The target is a VapC family toxin from a type II toxin-antitoxin system of a Chloroflexota bacterium. The binding site spans a hydrophobic helical surface, bordered by charged and polar side chains and neighbouring loops.

Target sequence: MTAYIDSSAILAIEFREDGYQGVLDRIGEHEDIVASNLVEAEIRAATAREQRTFNQPLHSNITWIYTNRPLTNEFDRVLRVGYLRGADLWHVAVALYASPDPSQISFITLDTRQRNVARELGFQT

The binder is a nanobody, numbered sequentially along its chain, and it starts as: QVQLQESGGGLVQPGGSLRLSCAASGSKHKIDIIGWYRQPPGKQREWVATITTEGSTNYADSVKGRFAISRDNAKNTVYLQMNDLKPEDTAVYYCNAFENFKFSWGQGTQVTVSS

Each round mutates the template, the best design so far, and is judged against it. Every structure and outcome here is a computer's prediction, and nothing has been measured at the bench.

## Round 1: T52 and N100

In the binder's CDR2, T52 rests against the target's R16, while in CDR3 the backbone of N100 hydrogen-bonds to the target's N61. How would T52->S with N100->W change engagement?

Predicted engagement weakens. W100 keeps the backbone bond and reaches the target's P57, and binder F101 picks up target L58, but S52 only grazes R16. Losing threonine's methyl group may cost more than the added contacts return, though either mutation could be responsible.

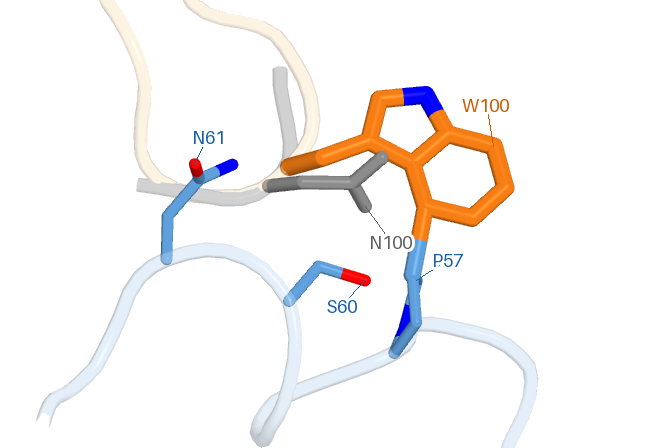
N100->W beside target P57, S60 and N61, with the old side chain gray, the new one orange and target residues blue. The close-ups each come from a single predicted structure, whose polar contacts are dashed; the text goes by what most predictions agree on, which may be fewer bonds.

## Round 2: E54 and F103

Binder E54 in CDR2 forms a salt bridge with target R16, and F103 in CDR3 lies on target L24, I27 and G28. Does binding go down after E54->D and F103->N?

Yes, predicted binding falls sharply, and no reliable pose emerges. Shortening the acid and putting a polar amide on a hydrophobic patch could each do harm.

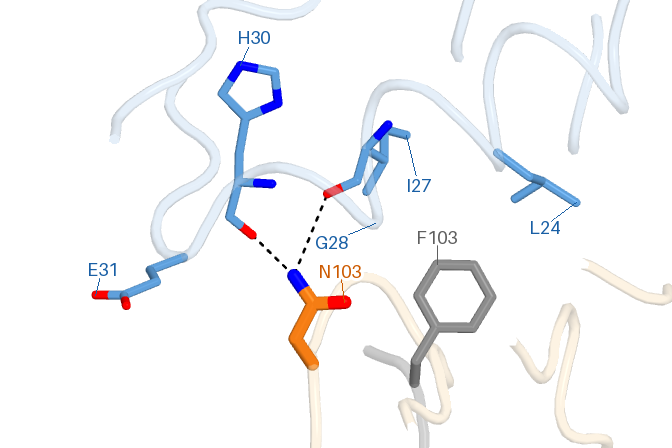
F103->N with target L24, I27, G28, H30 and E31.

## Round 3: F103

What comes of F103->P alone, replacing the binder's ring over target L24, I27 and G28?

A large predicted reduction, with no dependable placement of the binder. Proline lacks phenylalanine's reach and restricts the backbone, so it probably cannot cover this patch.

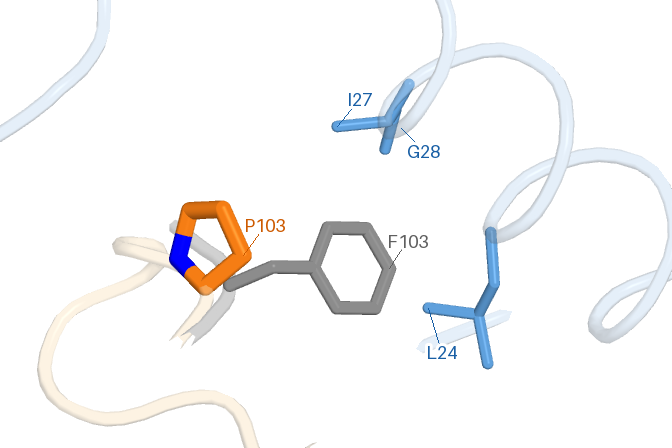
F103->P laid onto the template's pose, with target L24, I27 and G28.

## Round 4: I33 and F101

Binder I33 in CDR1 touches target R16 and L24, while F101 in CDR3 nestles among target I10, I13, I27 and I62. What would I33->M with F101->L do to engagement?

It weakens in the model. M33 adds target Y20, but L101 retains only I62, and the binder's framework Y37 loses a hydrogen bond to target Q21. Leucine looks too small for the isoleucine cluster, although methionine may share the blame.

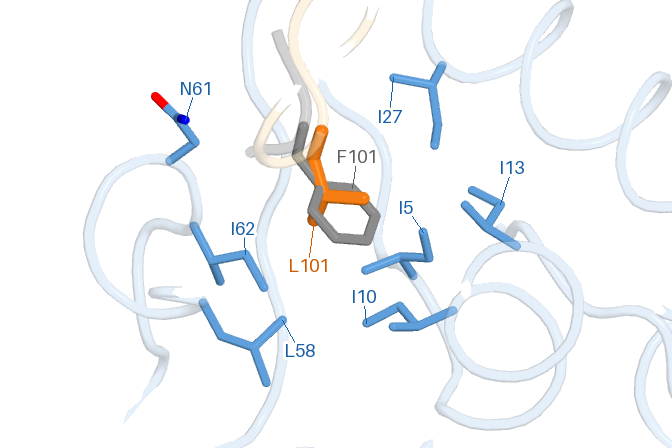
F101->L among target I10, I13, I27 and I62.

## Round 5: F98

F98, in the binder's CDR3, covers target I13, L24 and I27. Does F98->T lower binding?

Yes, predicted binding drops steeply, and the pose becomes uncertain. A short, partly polar threonine presumably leaves these hydrophobic side chains poorly covered.

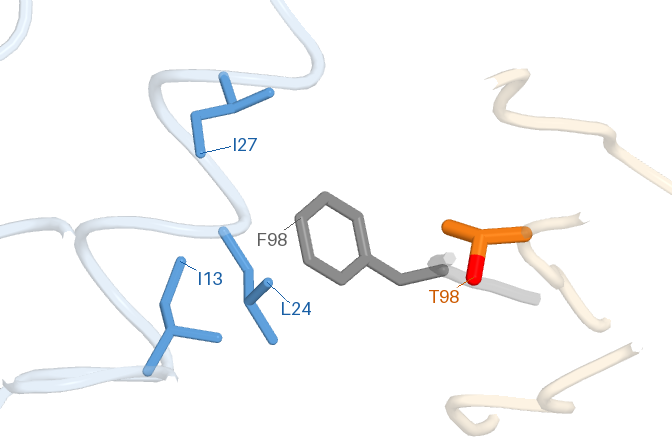
F98->T laid onto the template's pose, with target I13, L24 and I27.

## Round 6: N58

Binder N58 in CDR2 has no consistent contact with the target. What is the outcome of N58->D?

A reduction in predicted binding. D58 finds no steady partner either, and binder F101 loses touch with target I13. The added charge may be unwelcome, but the contacts do not explain the result.

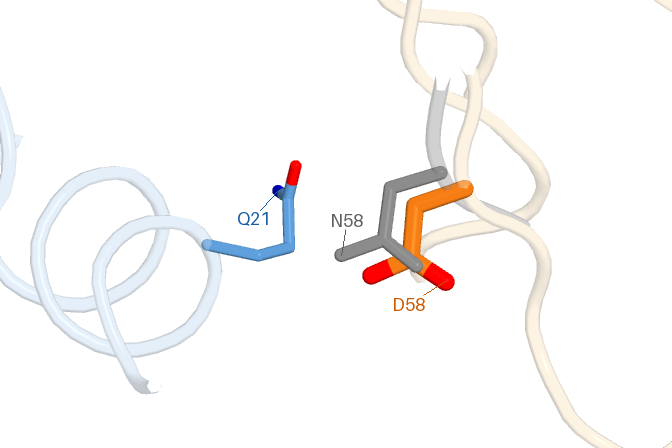
N58->D near target Q21.

## Round 7: F101

How would F101->Y, adding a hydroxyl to the binder's ring among target I10, I13, I27 and I62, affect engagement?

Predicted engagement strengthens, and this design becomes the template. Y101 keeps all four isoleucines and hydrogen-bonds to target E14. The likely advantage is a polar bond gained with no sacrifice of aromatic packing.

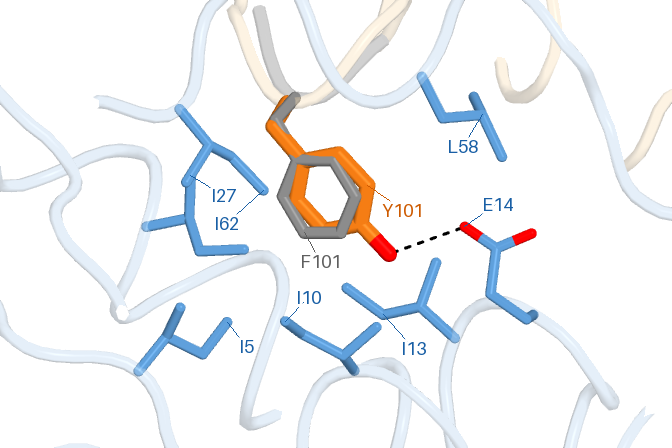
F101->Y with target I10, I13, E14, I27 and I62.

## Round 8: T50 and F98

Binder T50 in CDR2 hydrogen-bonds to target Q21, and F98 sits on target I13, L24 and I27. Does binding decline with T50->Q and F98->Y?

Yes, by a wide predicted margin. Both new residues keep those contacts, and binder Y101 gains target I5, yet framework Y37 and W47 lose their hydrogen bonds to Q21. The longer glutamine may disturb that network, or the new hydroxyl may suit its hydrophobic surroundings poorly.

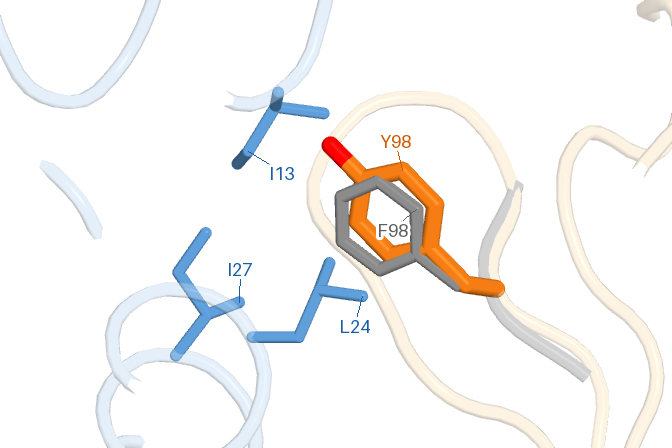
F98->Y with target I13, L24 and I27.

## Round 9: E54

What follows from E54->G, at the binder's CDR2 salt bridge to target R16?

A large drop in predicted binding. G54 makes no lasting contact. This lone mutation suggests that the charge pairing matters, though glycine may also loosen the loop.

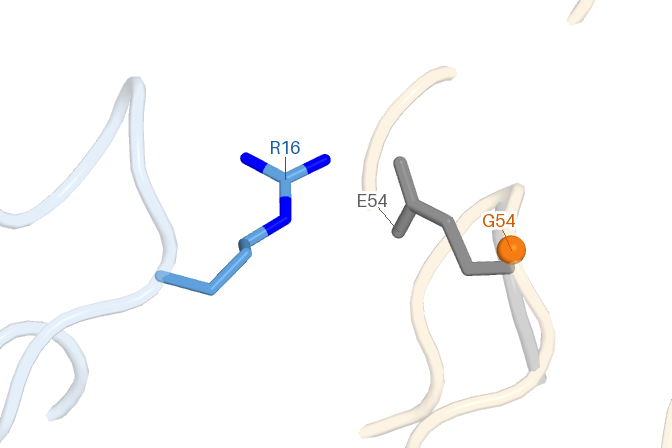
E54->G beside target R16.

## Round 10: D32 and K102

Binder D32 in CDR1 also forms a salt bridge with target R16, and K102 in CDR3 leans on target N61. How would D32->Q with K102->G alter engagement?

It weakens greatly in the prediction. Q32 merely brushes target R16, N55 and Q56, and G102 scarcely meets N61. A charge pair and a packing contact disappear together, so their costs cannot be separated.

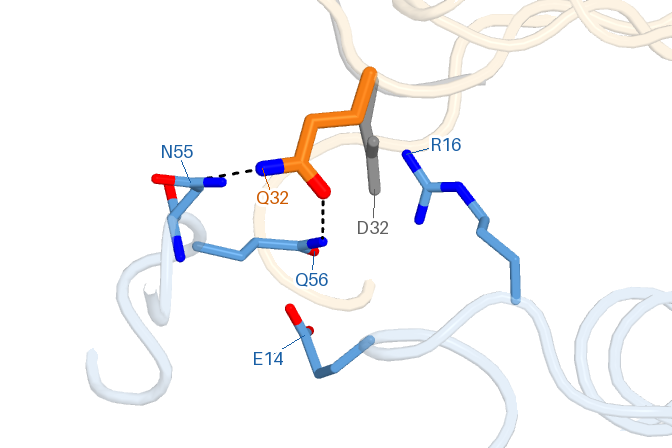
D32->Q with target E14, R16, N55 and Q56.

## Round 11: T52

Binder T52 rests against target R16. Does binding go down with T52->F?

Yes, predicted binding is much weaker. F52 touches R16 and target Y20, but binder I33 loses its contact with R16. The bulky ring probably crowds the arginine's surroundings.

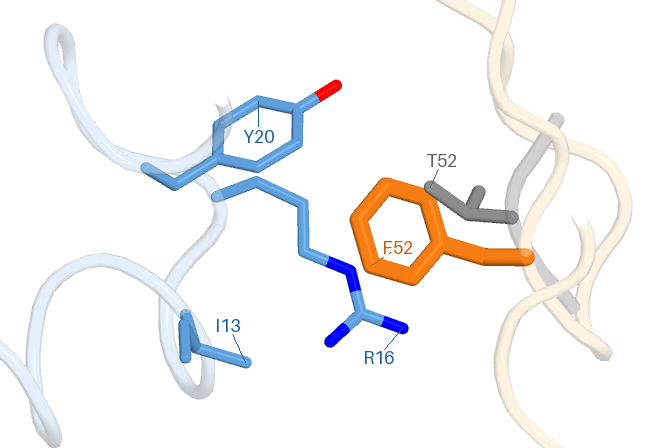
T52->F with target I13, R16 and Y20.

## Round 12: T52

And what is the outcome of T52->D, which puts an acid where the binder's threonine meets target R16?

A large predicted reduction. D52 forms a salt bridge with R16, and binder N58 hydrogen-bonds to target Y20, but E54 loses its own bridge. The new acid seems to compete for an arginine that already has partners.

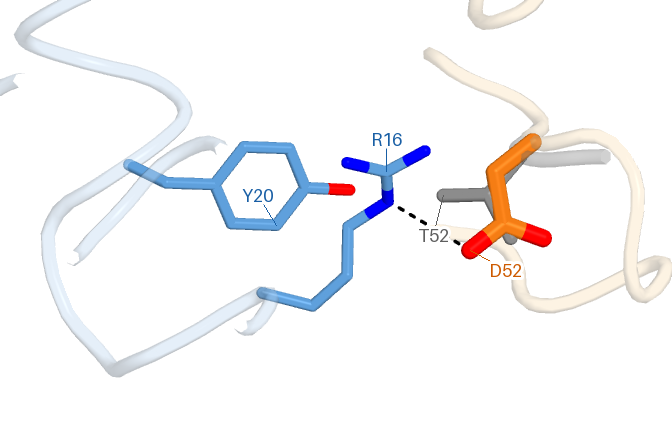
T52->D with target R16 and Y20.

## Round 13: Y101 and K102

Binder Y101 occupies the target's isoleucine cluster and bonds to its E14, while K102 lies against its N61. What would Y101->F with K102->N do to engagement?

Modelled engagement falls sharply, and the binder shifts. F101 now touches target I13 and L58, with a backbone bond to N61, which N102 hardly reaches. The framework trades its hydrogen bonds to target Q21 and D25 for contacts around G28 and E29. Since F101 held the original pose in the starting design, losing the lysine probably contributes.

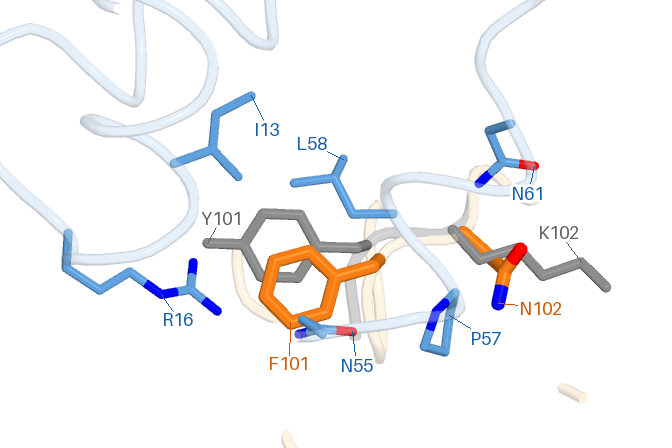
Y101->F and K102->N, with the old binder laid onto the new pose beside target I13, P57, L58 and N61.

## Round 14: D32 and N100

Binder D32 pairs with target R16, and the backbone of N100 bonds to target N61. Do D32->E and N100->R reduce binding?

Yes, the predicted loss is large. R100 keeps the backbone bond, but E32 hydrogen-bonds to target Q56 and gives up R16. The salt bridge may depend on side-chain length as well as charge, though the bulky arginine could also hurt.

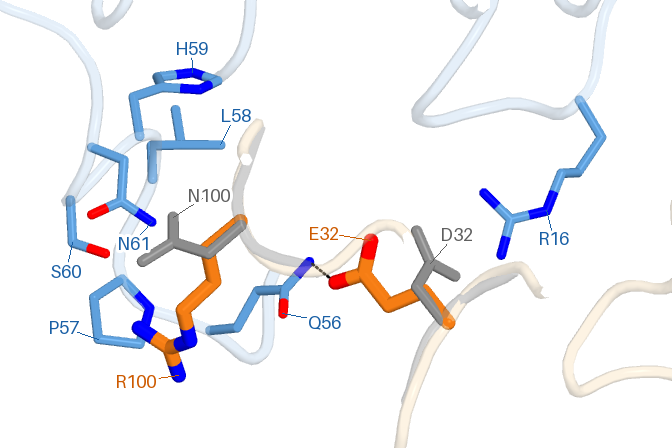
N100->R and D32->E with target R16, Q56, S60 and N61.

## Round 15: N58 and E99

Binder N58 has no steady partner, and E99 in CDR3 only skims target N61. What comes of N58->L with E99->Y?

An improvement in predicted binding, and both mutations enter the template. Binder L58 settles against target Y20, Y99 against target P57, and N100 now packs against target N61. Two underused polar positions gain nonpolar contacts, which plausibly explains the benefit without showing which matters more.

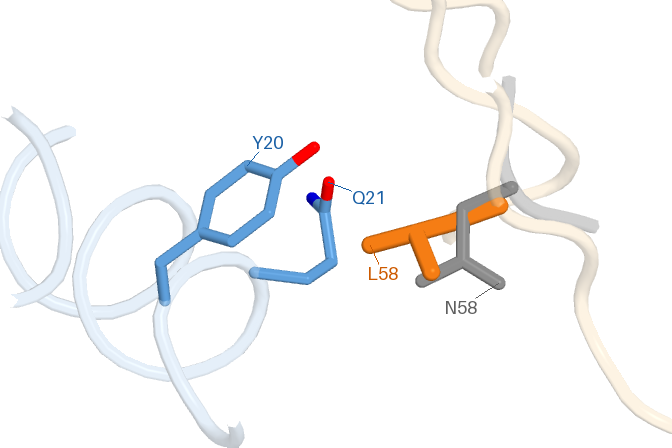
N58->L with target Y20 and Q21.

## Round 16: D32 and Y101

In this template, binder D32 pairs with target R16 and bonds to Q56, while Y101 touches target I10, I13, I27, Q56 and I62. How would D32->S with Y101->D change engagement?

Predicted engagement weakens severely, leaving no trustworthy pose. Removing a salt-bridge partner and pushing a charge toward isoleucines are both likely to be costly.

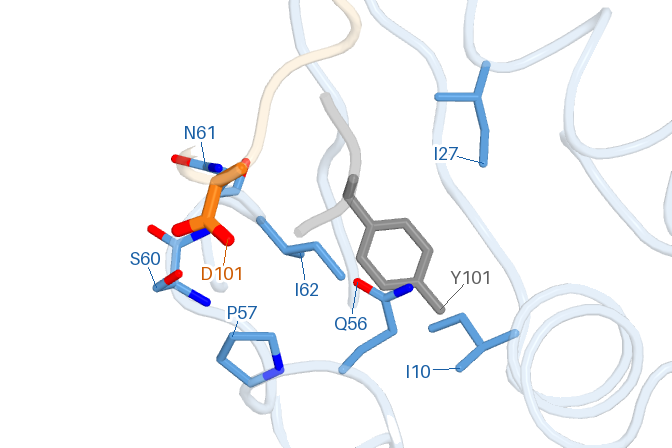
Y101->D laid onto the template's pose, with target I10, I27, Q56 and I62.

## Round 17: F103

Binder F103 still covers target L24, I27 and G28. Is binding lower after F103->Y?

Yes, far lower in the prediction. Y103 keeps all three contacts and even hydrogen-bonds to the backbone of L24, so the contacts leave the loss unexplained. Perhaps the hydroxyl fits awkwardly against the helix or is costly to strip of water.

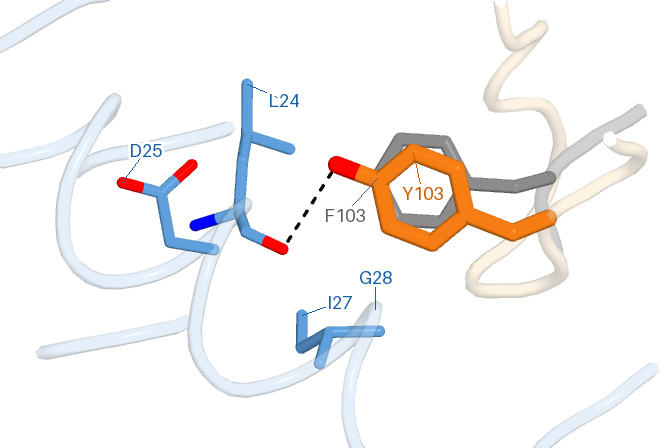
F103->Y with target L24, D25, I27 and G28.

## Round 18: T53 and N100

Binder T53 in CDR2 just grazes target R16. N100 hydrogen-bonds to target Q56, S60 and N61 and lies against P57 and N61. What is the outcome of T53->N with N100->S?

A predicted improvement, and the template takes both. N53 stays marginal, whereas S100 hydrogen-bonds to the backbone of target P57, L58, S60 and N61 and packs against L58 and N61. Binder Y101 also gains target I5 and I33. The small serine may fit this turn more closely, though neither mutation is tested alone.

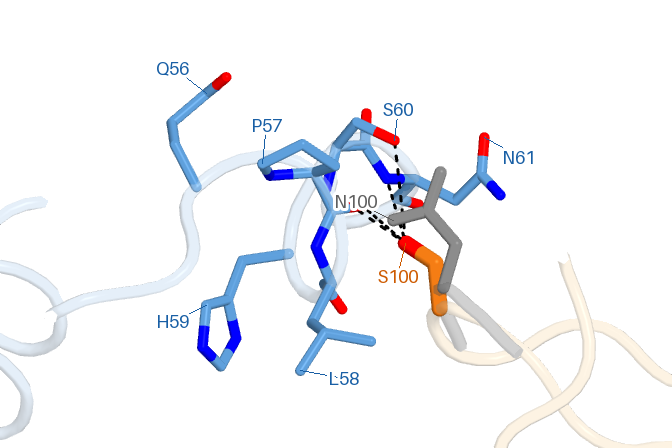
N100->S with the target stretch from Q56 to N61.

## Round 19: T50 and T52

Binder T50 hydrogen-bonds to target Q21, and T52 rests on target R16. How would T50->V with T52->S affect engagement?

It weakens in the model, so the template stays. S52 still meets R16, but V50 only brushes target Y20 and Q21. Valine has threonine's shape without its hydroxyl, making the lost bond a likely cause, though serine may contribute.

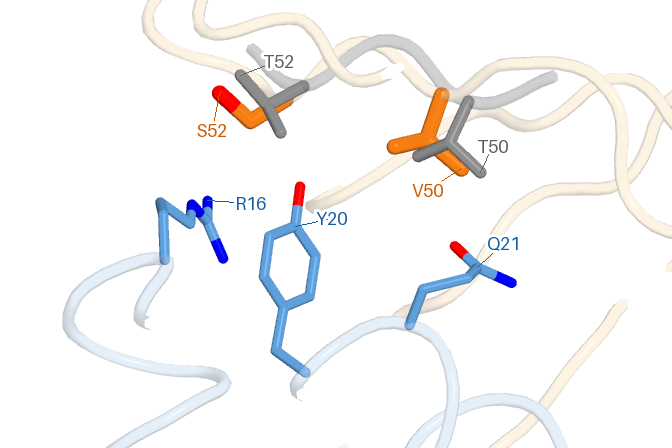
T50->V and T52->S with target R16, Y20 and Q21.

## What this target wants

The best design comes from round 18 and carries T53->N, N58->L, E99->Y, N100->S and F101->Y. Its interface is confidently modelled, and its predicted binding is far better than the start's.

Final sequence: QVQLQESGGGLVQPGGSLRLSCAASGSKHKIDIIGWYRQPPGKQREWVATITNEGSTLYADSVKGRFAISRDNAKNTVYLQMNDLKPEDTAVYYCNAFYSYKFSWGQGTQVTVSS

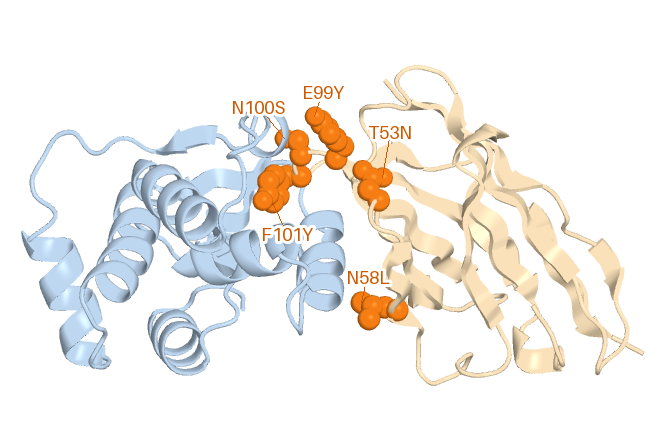
The final complex, with the target pale blue, the binder pale orange and the side chains that differ from the start as orange spheres.

The predictions favor aromatic CDR3 residues over the target's hydrophobic surface: phenylalanine at binder positions 98 and 103, covering I13, L24, I27 and G28, and tyrosine at 101. In the final model, Y101 lies among target I5, I10, I27, I33 and I62, without its earlier bond to E14.

Around target R16, they favor the binder's acids D32 and E54, with I33 and a compact, neutral T52 alongside. Target Q21 is served by hydrogen bonds from binder Y37, W47 and T50, with Y37 also bonding to target D25.

At the edges, the favored design places leucine at 58 against target Y20, tyrosine at 99 against target L58, and a small hydrogen-bonding serine at 100 in the neighbouring turn, although these arrive in paired mutations. It also keeps K102, which touches target N61 and bonds to the backbone of E31.

The predictions argue against shrinking or charging the aromatic positions, adding a hydroxyl at 103, putting bulk or another acid at 52, and disturbing the partners of R16 and Q21. An extra contact is a poor bargain when it displaces an established one.